Designing a minibinder against a DUF6314 protein

The target was a DUF6314 domain-containing protein from Actinomycetes, and the sequence used may be just one domain of it. The binding site lay mostly on beta strands, with a few loop residues, and mixed hydrophobic side chains with charged ones. All structures and outcomes here were computed, and remain unverified by experiment.

Target sequence: MDRYGDEEPDPRTLLGRWGFSRTIDDRFAGDRKTVDGTITLSADGERVRWYEEGTLHLDGQDLPVTRTMFVEPRGDGWFVVFEDGHDFHPWTTGEQVQHLCGRDLYSGRIDVGDRPEPDAWTVRWDVAGPEKDYTMTTRLTGGR

Starting minibinder, 84 residues: MPPLVEFDKNGRISDVNRLPFSTGSSDGELLVRVRLPDGREQEFVFPIPRDDPSGGLEDLELVVRFMQEVKARHPDAEITQELI

Predicted starting complex, target first:
Amino acid sequence: MDRYGDEEPDPRTLLGRWGFSRTIDDRFAGDRKTVDGTITLSADGERVRWYEEGTLHLDGQDLPVTRTMFVEPRGDGWFVVFEDGHDFHPWTTGEQVQHLCGRDLYSGRIDVGDRPEPDAWTVRWDVAGPEKDYTMTTRLTGGR
Amino acid sequence: MPPLVEFDKNGRISDVNRLPFSTGSSDGELLVRVRLPDGREQEFVFPIPRDDPSGGLEDLELVVRFMQEVKARHPDAEITQELI
């Protein structure tokens, strides 16, 4: 039996500056929002710093947005944490992860293209809760 | 929909009626400065929770509504935003 990806992709293979485009199909609000900008993955000691900066386009308005997360070693793998350090989800590619926050269920998936040199990859989140209903898709391109 | 922004007798913003329910903790804030037609400034700080996949979508929608309502009342107002 052949093993496909017998190790989780090391997030350090994705270090670099990525352009991104993000679409949010918001069924609760009944609209579609977009974000574009840059996601920089950089070394931060033993972990990877994930820094997003961009512009949200909503109803003819442009708002600056940023976010910092970290991908840190956890046991035999890697785990994504928010900037304040509390847990978000395991770093897993090619399969769905789930995160329950109160009554909101976040279902995410990271798809990195075939190696050895991916030039694009995607992150998808489906979010459902009493006052949330959206699908968010981020495409990252360029790298390095 | 009920208005998000209330104004006092001098035309200054006296209250911001928030939309219900924002989740998560804040790890970012958006500073909004409003320069009224008479040159006075008012500043407002909106918490933008970052601990969800969208990076604070609901609170960002609140900021958009806030700016729209201020401009409806004061078309000559200058509005700027700054991440802090």

The binder met the site with a loop around Pro53, the helix that followed it, and its last strand. Each variant carried several replacements in the binder and was compared with the parent, meaning the best design up to that point.

The first variant changed valine 63 to leucine and valine 64 to tyrosine, and its predicted affinity went down. Both helix valines had rested against target Leu63, and the second also against target Leu58 and Gln61. The variant could not be placed reliably on the target. Larger side chains may have crowded this patch, and the starting design remained the parent.

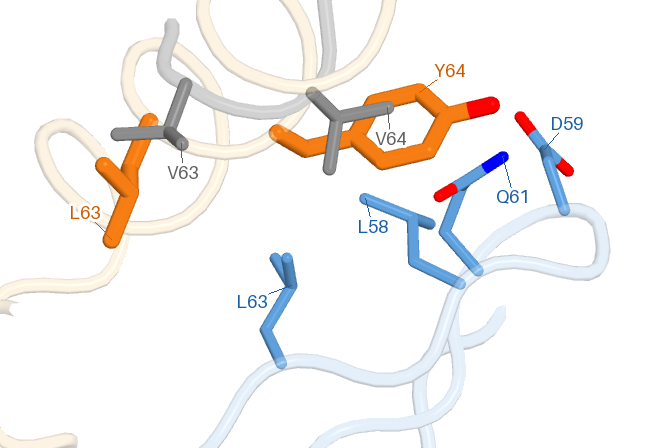
Valine 63 to leucine and valine 64 to tyrosine near target Leu58, Gln61 and Leu63, with old side chains gray, new ones orange and target residues blue. The close-ups each come from a single predicted structure, whose polar contacts are dashed; some don't hold up in repeat predictions, and the text doesn't count them.

Proline 53 to leucine with leucine 83 to isoleucine was predicted to be affinity-lowering. Binder Pro53 had nestled against target Phe88, Tyr106, Trp125 and Val127, its backbone hydrogen-bonded to target Arg67. Binder Leu83 had covered target Pro64, Val65 and Thr66. No dependable pose emerged, perhaps because the loop needed the rigidity of proline.

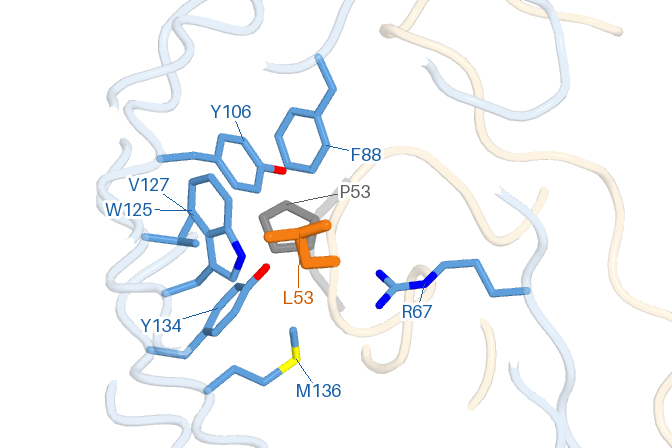
Proline 53 to leucine beside target Arg67, Phe88, Tyr106 and Trp125.

Owing to arginine 50 to glutamine, leucine 60 to threonine and leucine 83 to methionine, the modelled complex strengthened. Binder Gln50 lost the arginine's hydrogen bond to the backbone of target Thr66, and binder Met83 only grazed the target. Binder Thr60 kept target Leu56 and traded Val65 for Leu63. The pose shifted, bringing binder Pro53 onto target Phe82 but off Trp125, and binder Asp52 lost its salt bridge to target Lys132. These contacts did not readily explain the gain. This variant became the parent.

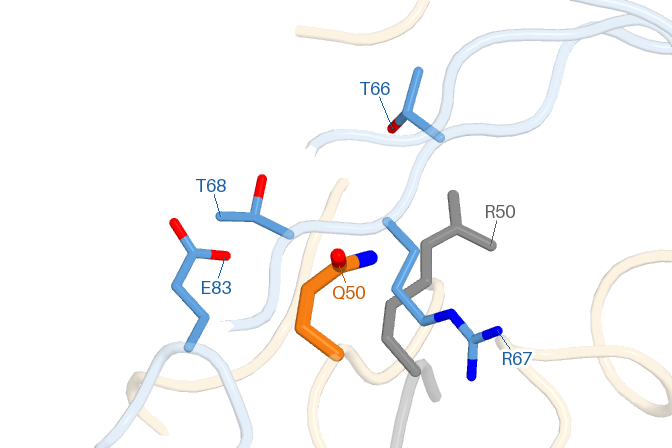
Arginine 50 to glutamine near target Thr66, Arg67 and Glu83.

With glutamate 61 to aspartate and methionine 67 to glutamate, predicted affinity fell sharply. Binder Glu61 had formed a salt bridge with target Lys33, and binder Met67 had lain against target Gln61 and Leu63. The new pose was uncertain. Aspartate has a shorter reach, and a charge is a poor partner for leucine, so either replacement could have hurt.

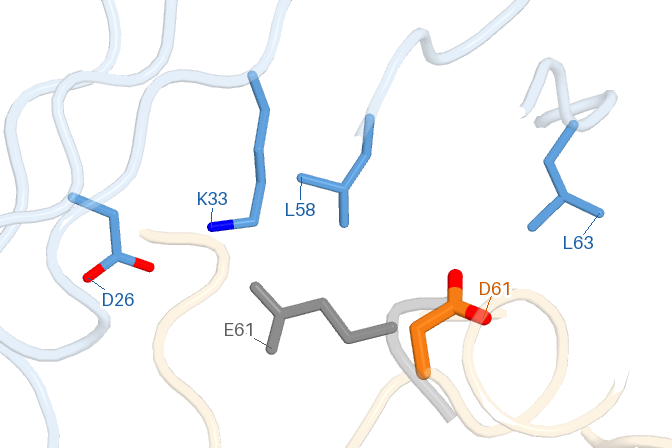
Glutamate 61 to aspartate, overlaid on the parent's pose, near target Asp26, Lys33 and Leu58.

Glutamate 61 to lysine, again with methionine 67 to glutamate, was also classed as affinity-lowering in the prediction, though less severely. It too lacked a trustworthy pose. Lysine could suit the nearby target Asp26 and Asp31, but would face a like charge in target Lys33. The shared glutamate at binder position 67 may have contributed to both losses.

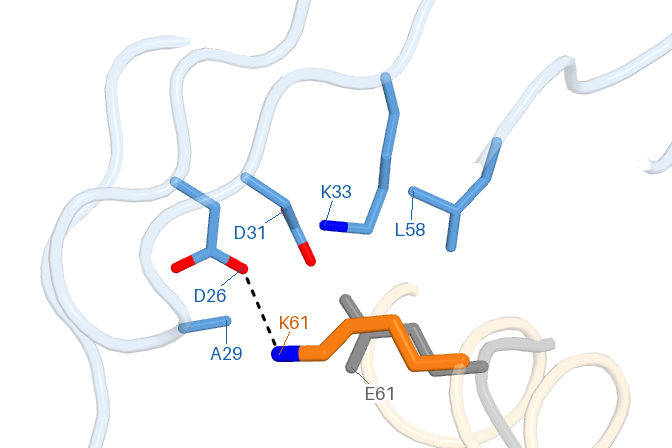
Glutamate 61 to lysine among target Asp26, Asp31 and Lys33.

Serine 26 to isoleucine, aspartate 51 to alanine and leucine 57 to glycine greatly weakened the modelled complex. Binder Ser26 had touched target Asp84, binder Asp51 target Phe82, and binder Leu57 target Ile24, Lys33 and Tyr134. The variant found no convincing placement. Glycine removes hydrophobic packing and tends to destabilize a helix, making it a plausible culprit, though it was not tested alone.

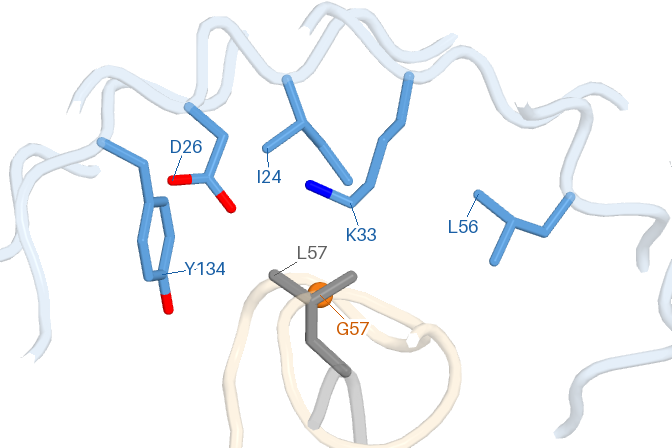
Leucine 57 to glycine beside target Ile24, Lys33 and Tyr134.

For glutamine 50 to arginine with leucine 57 to tyrosine, predicted affinity dropped steeply, and the binding mode was unresolved. The first replacement restored the starting residue where glutamine had made only glancing contact. The second put a bulky ring where leucine had fitted against target Ile24 and Tyr134. Taken with the glycine variant, this suggested that binder position 57 preferred a medium-sized aliphatic side chain.

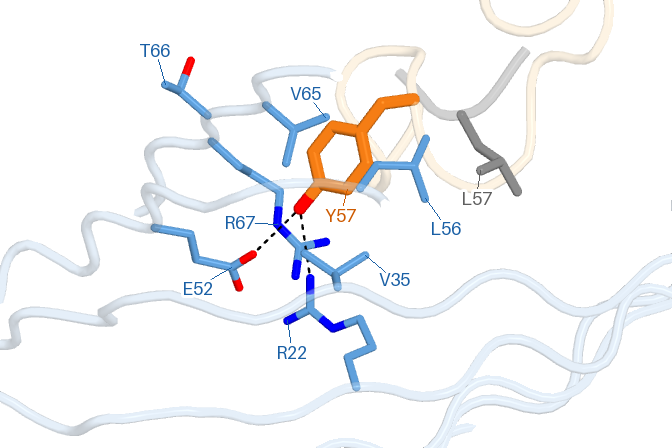
Leucine 57 to tyrosine with target Arg22, Val35, Leu56 and Val65.

Serine 26 to glutamate with proline 53 to alanine was predicted to be strongly affinity-lowering. No reliable pose was obtained. The glutamate may have been repelled by target Asp84, while alanine offered less surface than proline to target Phe82, Phe88 and Tyr106.

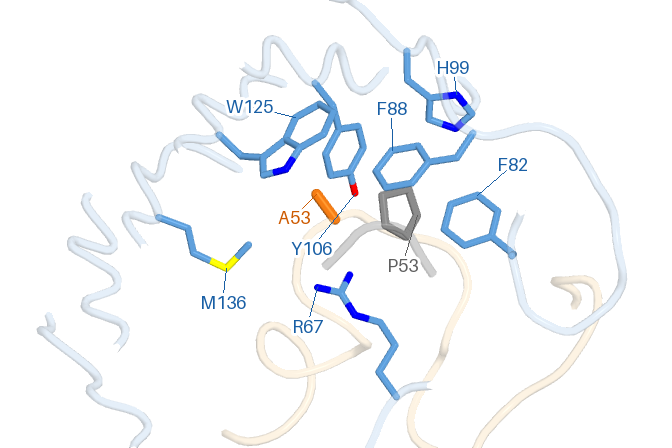
Proline 53 to alanine near target Arg67, Phe82, Phe88 and Tyr106.

Owing to threonine 60 to tyrosine and glutamine 68 to asparagine, the modelled complex strengthened greatly. Binder Tyr60 kept the contacts with target Leu56 and Leu63, added Val65, and hydrogen-bonded to the backbone of target Thr66. Where glutamine had only brushed the surface, binder Asn68 hydrogen-bonded to target Gln61 and the backbone of target Asp59. Elsewhere, binder Glu58 gained a salt bridge to target Lys132, and binder Pro53 reached target His99. Both replacements plausibly helped by anchoring the helix, and they were carried into the new parent.

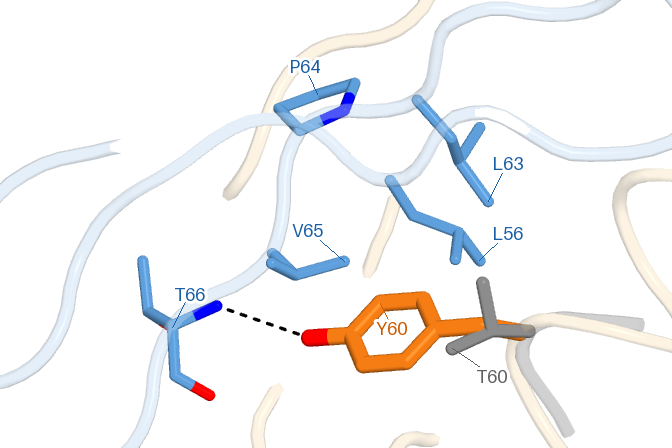
Threonine 60 to tyrosine against target Leu56, Leu63, Val65 and Thr66.

With phenylalanine 44 to tyrosine, aspartate 51 to serine and glutamate 61 to lysine, predicted affinity went far down. Binder position 44 made no steady target contact in either form, and binder Ser51 only skimmed target Phe82. Binder Lys61 formed salt bridges with target Asp26 and Asp31, but now sat near the like charge of target Lys33, and the binder adopted a different pose. New salt bridges did not guarantee a better design.

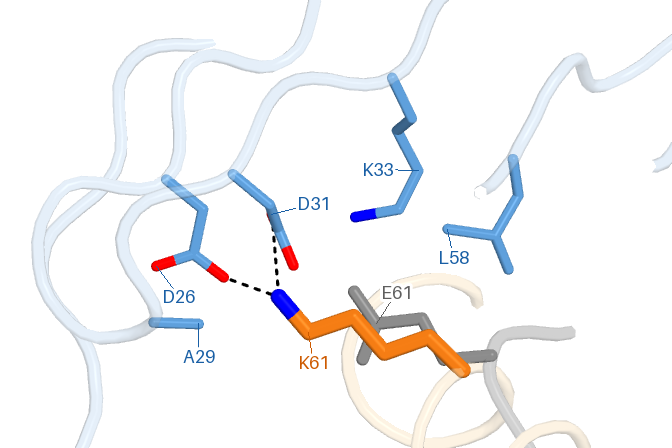
Glutamate 61 to lysine near target Asp26, Asp31, Lys33 and Leu58.

Aspartate 52 to glutamine, valine 64 to tryptophan and asparagine 68 to histidine were together predicted to be affinity-lowering. Binder position 52 stayed marginal to the interface. Binder Trp64 kept the valine's contacts, reached target Asp59 and hydrogen-bonded to the backbone of target Leu58. Binder His68, however, made no lasting contact, and losing the asparagine's hydrogen bonds may have outweighed those additions.

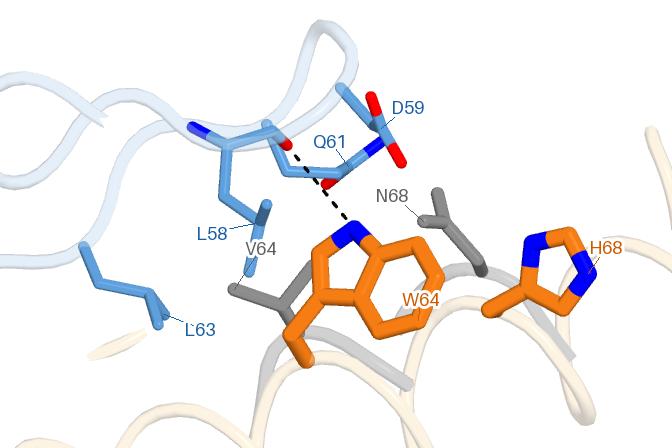
Valine 64 to tryptophan and asparagine 68 to histidine beside target Leu58, Asp59 and Gln61.

After aspartate 51 to serine and aspartate 52 to glutamate, the modelled complex held about as well as before. Binder Ser51 stayed on target Phe82 and replaced a like-charge approach to target Asp84 with hydrogen bonds. The backbone of binder Glu52 bonded to target Arg67. These attractive contacts brought no clear gain, for reasons that were not evident, and the parent was kept.

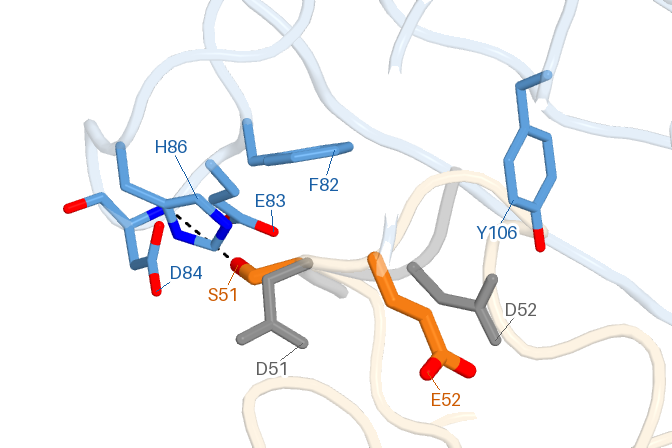
Aspartate 51 to serine and aspartate 52 to glutamate near target Phe82, Asp84 and Tyr106.

For serine 54 to glutamate, tyrosine 60 to phenylalanine and glutamine 81 to asparagine, predicted affinity fell a long way. Binder Glu54 gained a salt bridge to target Lys132 and a hydrogen bond to target Tyr134. Binder Phe60 kept the ring's packing but, lacking a hydroxyl, lost the bond to target Thr66. The shorter binder Asn81 no longer reached target Leu63. Binder Leu57 also left target Tyr134, and binder Asn68 lost its bond to target Asp59, suggesting a less securely seated helix.

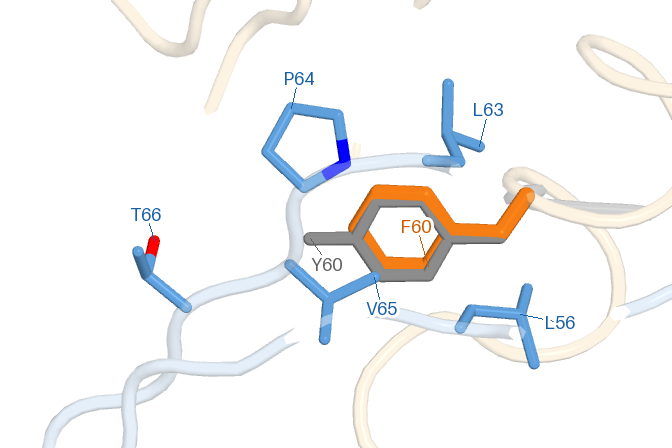
Tyrosine 60 to phenylalanine beside target Leu56, Leu63, Val65 and Thr66.

Aspartate 51 to leucine with asparagine 68 to histidine was rated strongly affinity-lowering in the prediction, with no credible pose. Leucine might have suited target Phe82, but had no polar group to offer target Asp84. Histidine again displaced the binder asparagine that had bonded to target Asp59 and Gln61, a possible cause common to both histidine variants.

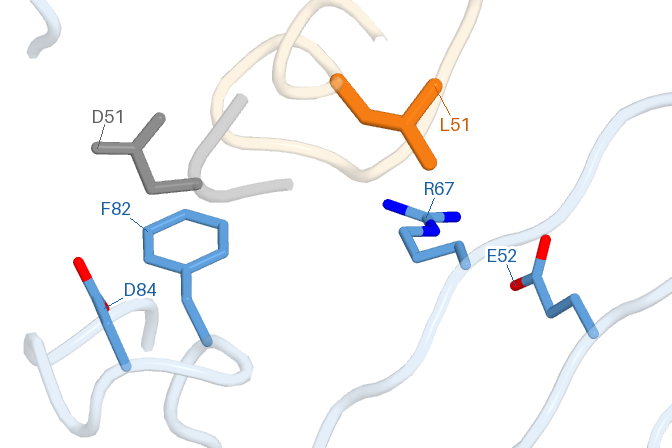
Aspartate 51 to leucine, overlaid on the parent's pose, near target Arg67, Phe82 and Asp84.

Owing to glycine 28 to valine and methionine 83 to phenylalanine, the modelled complex grew stronger. Binder Val28 lightly touched target Thr66, where glycine had made no steady contact. Binder Phe83 spread across target Pro64, Val65 and Thr66, whereas methionine had rested only on Thr66. The broader packing probably helped, though valine might also have steadied its own strand. This variant became the parent.

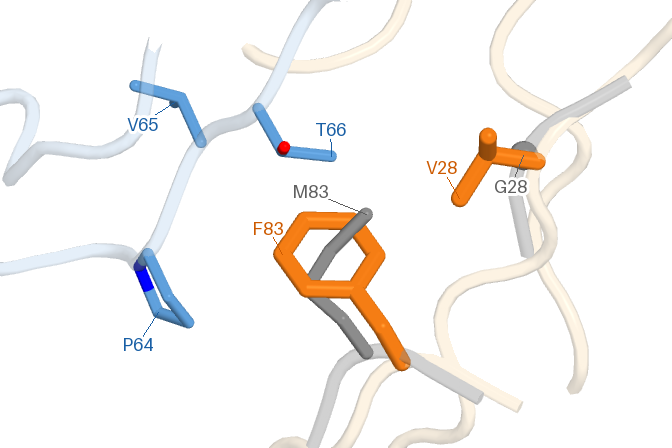
Methionine 83 to phenylalanine and glycine 28 to valine against target Pro64, Val65 and Thr66.

With serine 54 to isoleucine, glutamate 58 to aspartate and tyrosine 60 to phenylalanine, predicted affinity declined. Binder Ile54 packed against target Tyr106, Tyr134 and Met136, which serine had scarcely reached, and binder Asp58 preserved the salt bridge to target Lys132. Binder Phe60 again lost the bond to target Thr66, while binder Leu30 left target Leu63 and binder Pro53 left target Cys101. Both Phe60 variants thus pointed to the tyrosine hydroxyl, though neither isolated it.

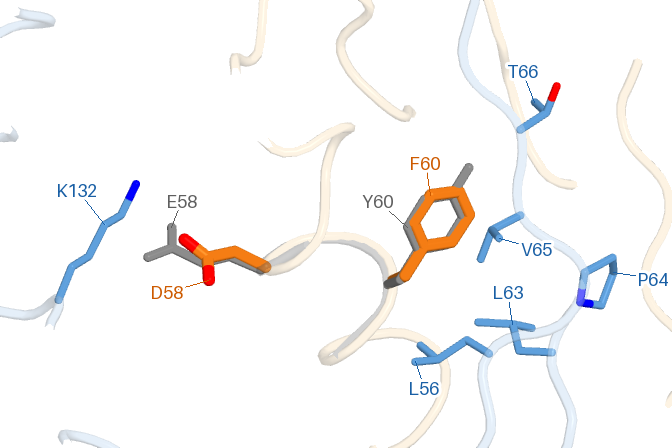
Tyrosine 60 to phenylalanine and glutamate 58 to aspartate with target Leu63, Val65, Thr66 and Lys132.

The best design overall differed from the start by Val28, Gln50, Tyr60, Asn68 and Phe83. It was predicted to bind far better, with a confidently modelled interface.

Best design: MPPLVEFDKNGRISDVNRLPFSTGSSDVELLVRVRLPDGREQEFVFPIPQDDPSGGLEDYELVVRFMNEVKARHPDAEITQEFI

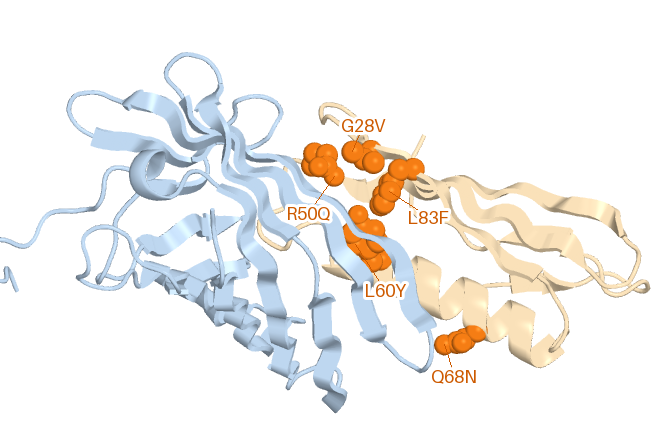
The whole final complex, with the target pale blue, the binder pale orange and side chains that differ from the start as orange spheres.

The predictions favored a binder that covered the target's hydrophobic strand surface and bonded to its exposed backbone. At binder position 60 this meant tyrosine, with a ring for target Leu63 and Val65 and a hydroxyl for the backbone of target Thr66. At position 68 it meant asparagine, a small polar partner for target Asp59 and Gln61, and at position 83 phenylalanine, lying across target Pro64 to Thr66. Binder Pro53 supplied a compact, rigid contact with the target's aromatic cluster, binder Leu57 filled the space by target Ile24 and Tyr134, and binder Val63, Val64 and Met67 covered the patch around target Leu58 and Leu63. Binder Glu58 and Glu61 paired with target Lys132 and Lys33.

The predictions disfavored variants that replaced binder Pro53 or Leu57, enlarged the helix valines, shortened or reversed the charge at position 61, put a charge at 67, removed the hydroxyl at 60, or placed histidine at 68. Because replacements always came in groups, these preferences were inferences. Extra contacts elsewhere did not make up for losing the central ones.